Researcher: The target is a 4,5-dioxygenase from Alphaproteobacteria.

Target sequence: MTTITGYHAHVYYDPAQKADAQRLCETLRDHFGIPMGRMHDAAVGPHPRGSCQLTVTPEKFSDVMQWLVVNRNGFTIFAHALSGDEIKDHTDHVIWLGPSEPLDLSKLR

Starting binder sequence: SVVERILNKIEFLIESYEAYMSDEEYNRFESTLKRAKKSGDEKAARRFKKIVEKFIEEIKREQ

Backbone model:
Amino acid sequence: MTTITGYHAHVYYDPAQKADAQRLCETLRDHFGIPMGRMHDAAVGPHPRGSCQLTVTPEKFSDVMQWLVVNRNGFTIFAHALSGDEIKDHTDHVIWLGPSEPLDLSKLR
Amino acid sequence: SVVERILNKIEFLIESYEAYMSDEEYNRFESTLKRAKKSGDEKAARRFKKIVEKFIEEIKREQ
């Protein structure tokens, strides 16, 4: 049985929208009390463009995702589980709000 | 290459846990990663991976 210990939600943005994306991420951090990563300007790890990570507990996941459905302001959100299986977490255990984007899975091998 | 796979794993671990790192810790890891990518030294990369993994274990214990 796969156990989910948490989630990451990645907010994707192009350089021109970075400031708006930062405000979205900071609102998530402050409203839900969740850890926020850095506002990357370019692709890091498997992510295809600039992004910022929020870490979400299972207990907060429903509220965070419901908020994002309504309030993401058109930003693509790549959410995925933390199950201990990094490949499946980026392929099978995923939720996309907005159009999905190709990930560089070679970074996970 | 083996060294490239090790370095990709390190980069992923840093990115995955960056929210728990101070800016000083994060910048130290990123600087070390950049140097390791330039050198391609597999033994150094394996030692660095262990250092990052121990740091992450400590984060997990504090949760």
């Amino acid at each position: 049985m796969t156990t989910i210990t948490g989630y990451h939600a990645h907010v994707y943005y192009d350089p021109a929208q970075k400031a708006d994306a930062q405000r979205l991420c900071e609102t998530l951090r402050d409203h839900f009390g969740i850890p926020m990563g850095r506002m990357h300007d370019a692709a890091v790890g498997p992510h295809p463009r600039g992004s910022c990570q929020l870490t979400v507990t299972p207990e907060k996941f429903s509220d965070v995702m419901q908020w994002l459905v309504v309030n993401r302001n058109g930003f693509t959100i790549f959410a995925h589980a933390l199950s201990g299986d990094e490949i499946k977490d980026h392929t099978d255990h995923v939720i996309w709000l907005g159009p999905s984007e190709p990930l560089d899975l070679s970074k996970l091998r | 290459s083996v060294v490239e796979r090790i370095l990709n794993k390190i980069e992923f671990l840093i990115e995955s846990y960056e929210a728990y790192m101070s800016d000083e810790e994060y910048n130290r890891f990123e600087s070390t990663l950049k140097r390791a990518k330039k050198s391609g030294d597999e033994k150094a990369a394996r030692r660095f991976k262990k250092i990052v993994e121990k740091f992450i274990e400590e984060i997990k214990r504090e949760q």

Modeller: Every structure and binding outcome here is a computed prediction, not a measurement.

Researcher: What does Glu18→Leu do to the binder?

Modeller: It is predicted to be very harmful. Glu18, on the first helix, lies against the target's Gly37, Arg38 and His40, hydrogen bonding to His40 and the Arg38 backbone. Leucine's side chain cannot form such bonds, and the mutant has no reliable docked position. This target loop probably needs a polar partner.

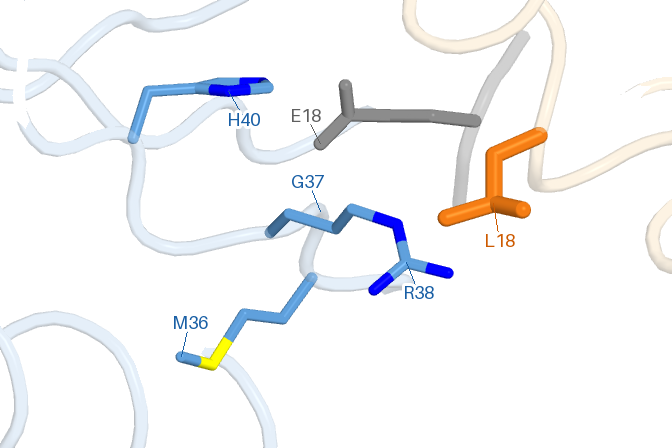
Binder Glu18→Leu beside target Gly37, Arg38 and His40, with the old side chain gray, the new one orange and target residues blue. Only one of the repeated predictions is pictured each time, with dashes for its possible hydrogen bonds; the description keeps to bonds found in a majority of the models.

Researcher: And Glu24→Arg, on the second helix?

Modeller: That is computed to be neutral. Neither side chain keeps contact with the target, which likely explains why reversing the charge matters so little. The starting design remains the reference.

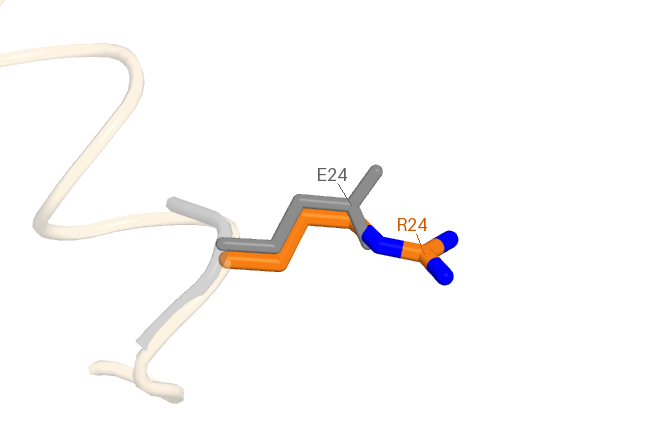
Binder Glu24→Arg, with no target residue close enough to draw.

Researcher: What about Lys9→Arg with Tyr20→Phe?

Modeller: The pair is predicted to be helpful and becomes the reference. On the first helix, Arg9 preserves lysine's salt bridge to target Glu86. Phe20 still rests on target Pro35 and here also reaches target Thr55. Arginine offers a broader hydrogen-bonding group, and dropping the ring's hydroxyl may suit the nonpolar proline, but either substitution could account for the gain.

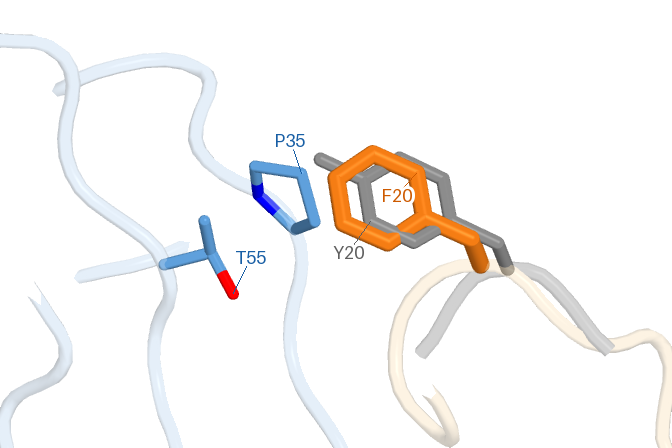
Binder Tyr20→Phe beside target Pro35 and Thr55.

Researcher: How do Phe12→Tyr, Glu18→Ser and Tyr26→Glu fare together?

Modeller: This mutant is far less likely to bind, by the model. Tyr12 keeps phenylalanine's contacts with target Glu86, His90 and Leu108. Glu26, like the tyrosine it replaces, lies against target Arg38, and it adds a hydrogen bond to target His40. The short Ser18 bonds to the Arg38 backbone but loses glutamate's other contacts, and binder Met21 loses its backbone bond to Arg38. Position 18 is the likeliest cause, though it is not isolated.

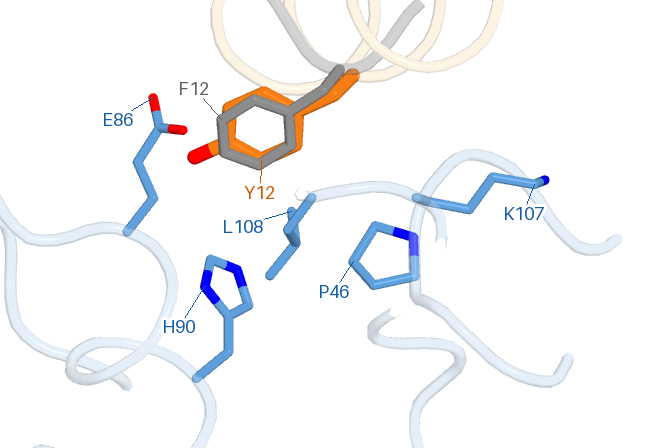
Binder Phe12→Tyr among target Glu86, His90, Lys107 and Leu108.

Researcher: What happens with Glu15→Leu alone?

Modeller: It is computed to be favorable, so Leu15 joins the reference. Glu15, on the first helix, touches target Val44 and hydrogen bonds to target His47 and Gln53. Leucine gives up those side-chain bonds while keeping the Val44 contact and a backbone bond to Gln53. Burying a charge costs favorable interactions with water, so a nonpolar side chain may suit this spot better despite the lost bonds.

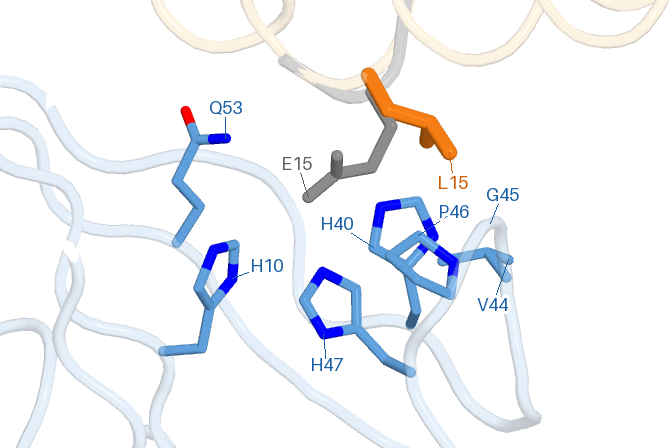
Binder Glu15→Leu near target Val44, His47 and Gln53.

Researcher: And Arg9→Asn with Ser16→Gln?

Modeller: The prediction is harmful, and the reference stands. Ser16 only grazes target His8 and Gln53, whereas the longer Gln16 hydrogen bonds to target His8 and Glu86. But Asn9, short and uncharged, loses the salt bridge to Glu86, and binder Asn8 slips off target Lys107. The new bonds may not repay the lost charge pair, or glutamine may itself fit poorly.

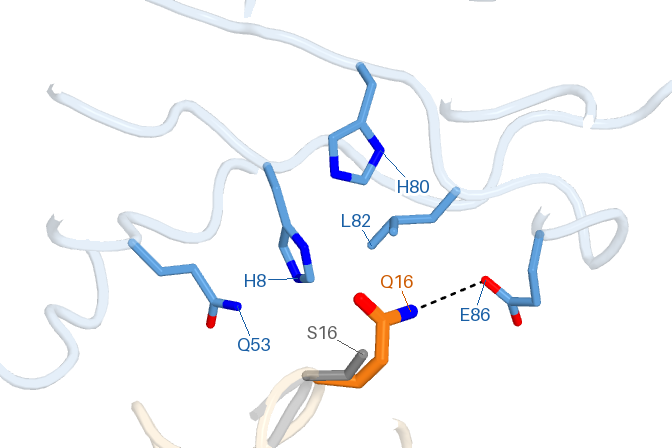
Binder Ser16→Gln near target His8, Gln53 and Glu86.

Researcher: What do Ser22→Trp and Tyr26→Phe do?

Modeller: They are predicted to be harmless, with no gain to carry forward. Position 22, in the loop after the first helix, only brushes target Arg38 with either side chain. Phe26 lies against Arg38 as tyrosine does, suggesting that the hydroxyl is dispensable.

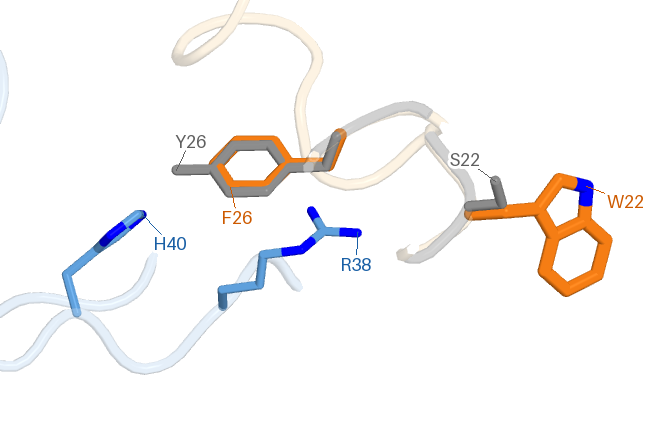
Binder Tyr26→Phe and Ser22→Trp near target Arg38 and His40.

Researcher: How about Glu11→Leu, Phe20→Tyr and Asp23→Leu?

Modeller: Together they are computed to be unfavorable. Leu11 gains a contact with target Val44, where glutamate hardly meets the target, and Tyr20 stays on target Pro35. Leu23, however, cannot replace aspartate's salt bridge to target Arg38, and the bridge that binder Glu18 makes to Arg38 in the reference also disappears. Leaving that positive charge without acidic partners is a plausible cause, though restoring the hydroxyl at 20 could contribute.

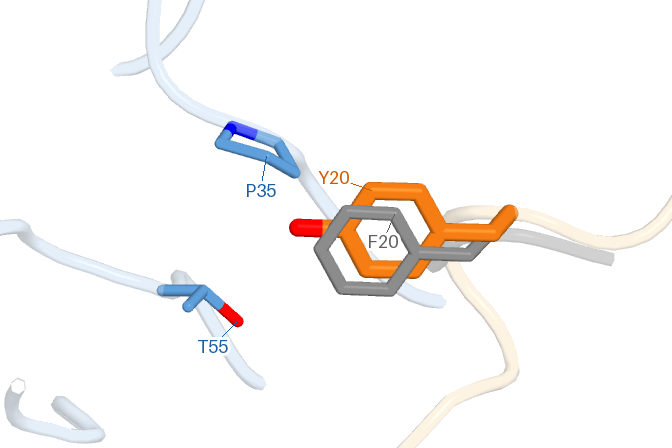
Binder Phe20→Tyr beside target Pro35 and Thr55.

Researcher: Does the binder's Arg35→Ala change anything?

Modeller: By the model, the mutant is about as likely to bind, and the reference is unchanged. This position on the second helix has no lasting target contact before or after, so trimming it removes nothing from the interface.

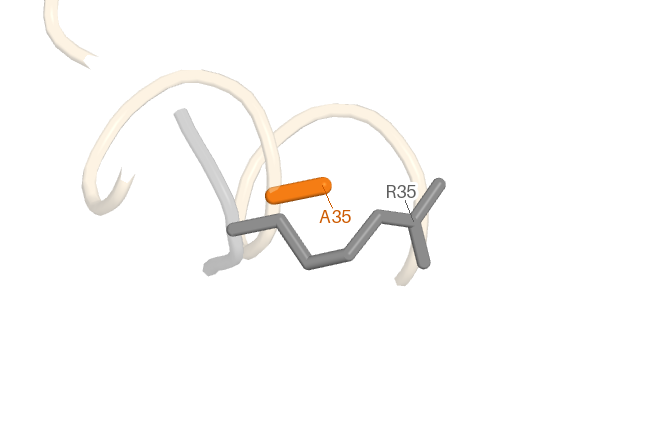
Binder Arg35→Ala, with no target residue within drawing range.

Researcher: What about Phe12→Ile, Leu15→Phe and Glu18→Lys?

Modeller: That combination is predicted to be very harmful. No dependable bound arrangement emerges, so I can only reason from the old contacts. Ile12 removes the ring lying against target Glu86, His90 and Leu108, Phe15 adds bulk beside target Val44, and Lys18 puts a positive charge where glutamate pairs with target Arg38. Charge repulsion is an obvious suspect, but all three may contribute.

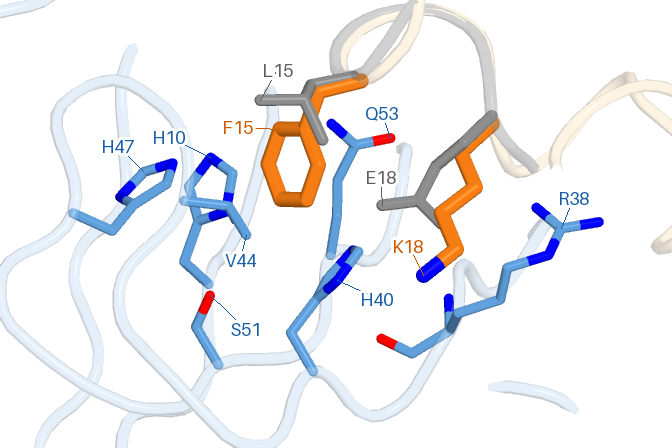
Binder Leu15→Phe and Glu18→Lys, laid onto the reference pose, near target Arg38, His40, Val44 and Gln53.

Researcher: And Leu7→Thr, Asp41→Ser and Phe55→Ala in the binder?

Modeller: This mutant is more likely to bind, by the model, and becomes the reference. The positions lie in the first helix, a loop and the third helix, and none holds a target contact before or after. Elsewhere, binder Glu18 settles against target Arg38, while binder Leu15 loses its backbone bond to target Gln53. The contacts do not explain the gain, though a subtle shift in the binder's helices is possible.

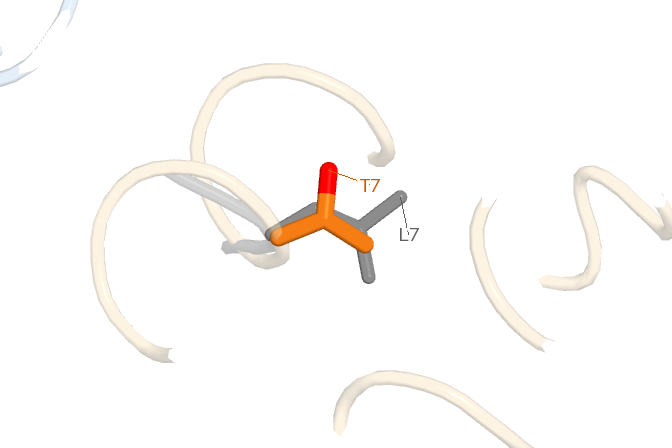
Binder Leu7→Thr, with no target residue near enough to show.

Researcher: What comes of Arg35→Ala with Ile56→Val and Glu58→Ala?

Modeller: They are computed to be neutral and are not kept. All three sit away from the interface, on the binder's second and third helices. Binder Glu18 loses its salt bridge to target Arg38 without an evident penalty, so that bridge alone may not be decisive.

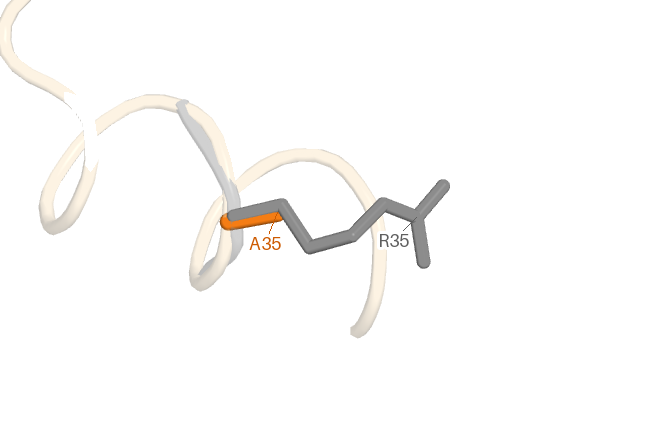
Binder Arg35→Ala, with no target residue nearby to draw.

Researcher: How do Ser16→Gly, Ala19→Ile and Tyr26→Trp fare?

Modeller: They are computed to be strongly unfavorable. Gly16 loses the backbone bond that Ser16 makes to target Gln53 in the reference. Ala19 fits against target Pro35 and Met36, but the larger Ile19 touches only Pro35, and binder Phe20 loses that proline. Trp26 stays on target Arg38 and reaches target His40, while binder Glu18 stops packing against His40. Glycine may loosen the helix and the added bulk may displace it, but these effects cannot be separated.

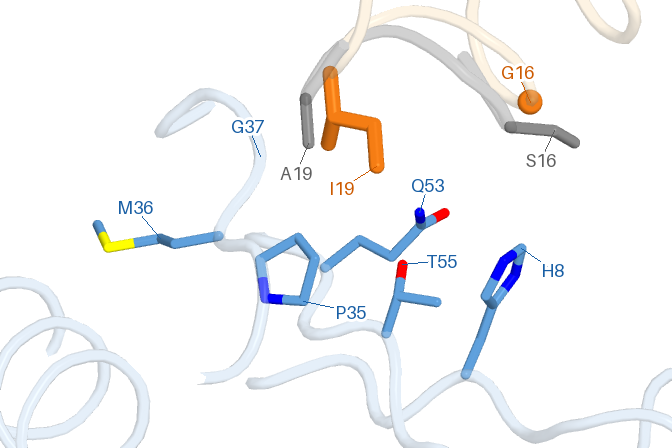
Binder Ala19→Ile and Ser16→Gly near target Pro35, Met36 and Gln53.

Researcher: What about Glu18→Val with Ala19→Asp?

Modeller: The mutant is much less likely to bind, by the model, and finds no convincing position on the target. Valine cannot make glutamate's side-chain bonds to target Arg38 and His40, and aspartate brings a charge to alanine's place against target Pro35 and Met36. The leucine result suggests that losing Glu18 could be enough, so the effect of Asp19 remains uncertain.

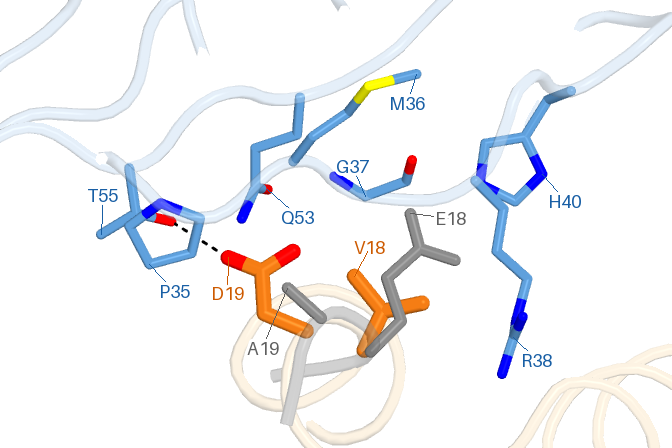
Binder Glu18→Val and Ala19→Asp near target Pro35, Met36, Arg38 and His40.

Researcher: And Leu15→Tyr on its own?

Modeller: It is predicted to be harmful. Tyrosine keeps leucine's contact with target Val44 and extends to target His40. Meanwhile, binder Glu18 and Met21 lose their backbone bonds to target Arg38, and the Glu18 salt bridge goes too. The larger ring probably disturbs the binder's fit against that loop.

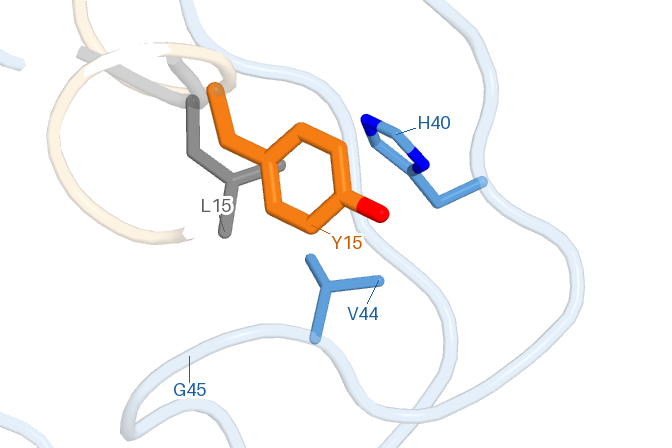
Binder Leu15→Tyr beside target His40, Val44 and Gly45.

Researcher: What do Phe12→Tyr, Ser16→Thr and Phe20→His do together?

Modeller: The model computes them to be unfavorable. Tyr12 keeps target Glu86 and Leu108 but loses target His90. Thr16 lies against target His8, and its backbone bonds there instead of to target Gln53. His20 stays on target Pro35 and adds target Thr55, though with a more polar ring. Binder Asn8 also leaves target Lys107, so the helix may sit differently, with no single substitution clearly responsible.

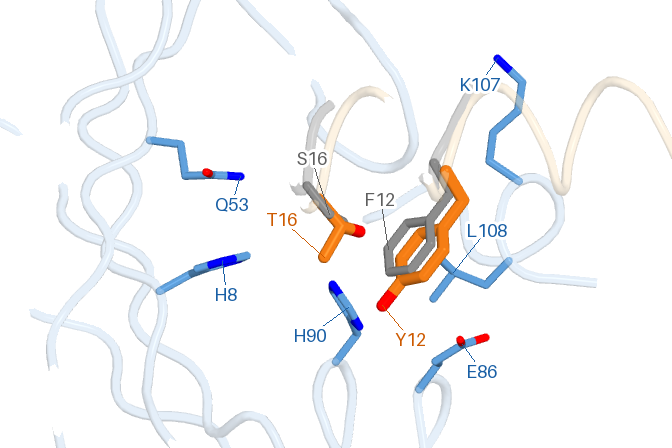
Binder Phe12→Tyr and Ser16→Thr near target His8, Gln53, Glu86, His90 and Leu108.

Researcher: And Phe12→Tyr by itself?

Modeller: Alone it is predicted to be harmless, without improving on the reference. Either ring lies against target Glu86, His90 and Leu108, so the site seems to have room for a hydroxyl. That points to the accompanying substitutions in the earlier Tyr12 mutants, although combined effects remain possible.

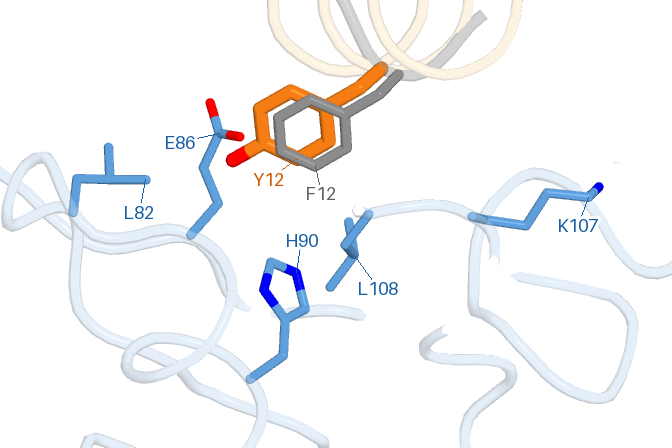
Binder Phe12→Tyr beside target Glu86, His90 and Leu108.

Researcher: What about Asn8→Ser, Ser22→Tyr and Asp23→Asn?

Modeller: This mutant is less likely to bind, by the model. Ser8 still touches target Lys107, while Tyr22 loses serine's faint contact with target Arg38. Asn23 trades aspartate's salt bridge to Arg38 for a hydrogen bond, and binder Glu18 loses its salt bridge and Met21 its backbone bond to the same arginine. As with Leu23, removing the charge may weaken this whole cluster, though neither substitution is isolated.

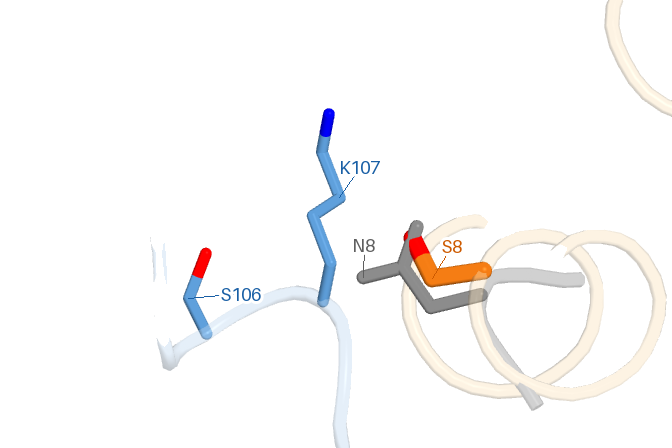
Binder Asn8→Ser beside target Ser106 and Lys107.

Researcher: Which design is best overall?

Modeller: It is the reference carrying Leu7→Thr, Lys9→Arg, Glu15→Leu, Tyr20→Phe, Asp41→Ser and Phe55→Ala. By the model, it is far more likely to bind than the starting design, and its interface is predicted with confidence.

Final binder sequence: SVVERITNRIEFLILSYEAFMSDEEYNRFESTLKRAKKSGSEKAARRFKKIVEKAIEEIKREQ

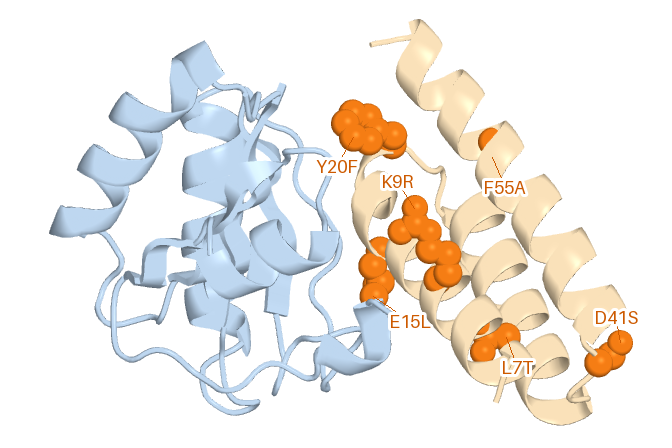
The whole final complex, with the target pale blue, the binder pale orange and side chains that differ from the start as orange spheres.

Researcher: What does this target want from a binder?

Modeller: Above all, the predictions favor glutamate at binder position 18, engaging target Arg38 and His40. Around that arginine they favor an acidic Asp23, the Met21 backbone and an aromatic ring at 26.

Along the binder's first helix, they favor a positive side chain at 9 for target Glu86, phenylalanine or tyrosine at 12 against target His90 and Leu108, and a medium-sized nonpolar residue at 15 against target Val44. Binder Arg5 and Asn8 add contacts with target Arg109 and Lys107. Small residues at 16 and 19 and phenylalanine at 20 appear to suit the surface around target Gln53, Pro35 and Met36, though that evidence comes from combined substitutions.

The predictions argue against replacing Glu18 or putting tyrosine at 15 and, less certainly, against removing the charges at 9 and 23 or crowding position 19. Extra contacts do not appear to help when they come at the expense of the cluster around target Arg38.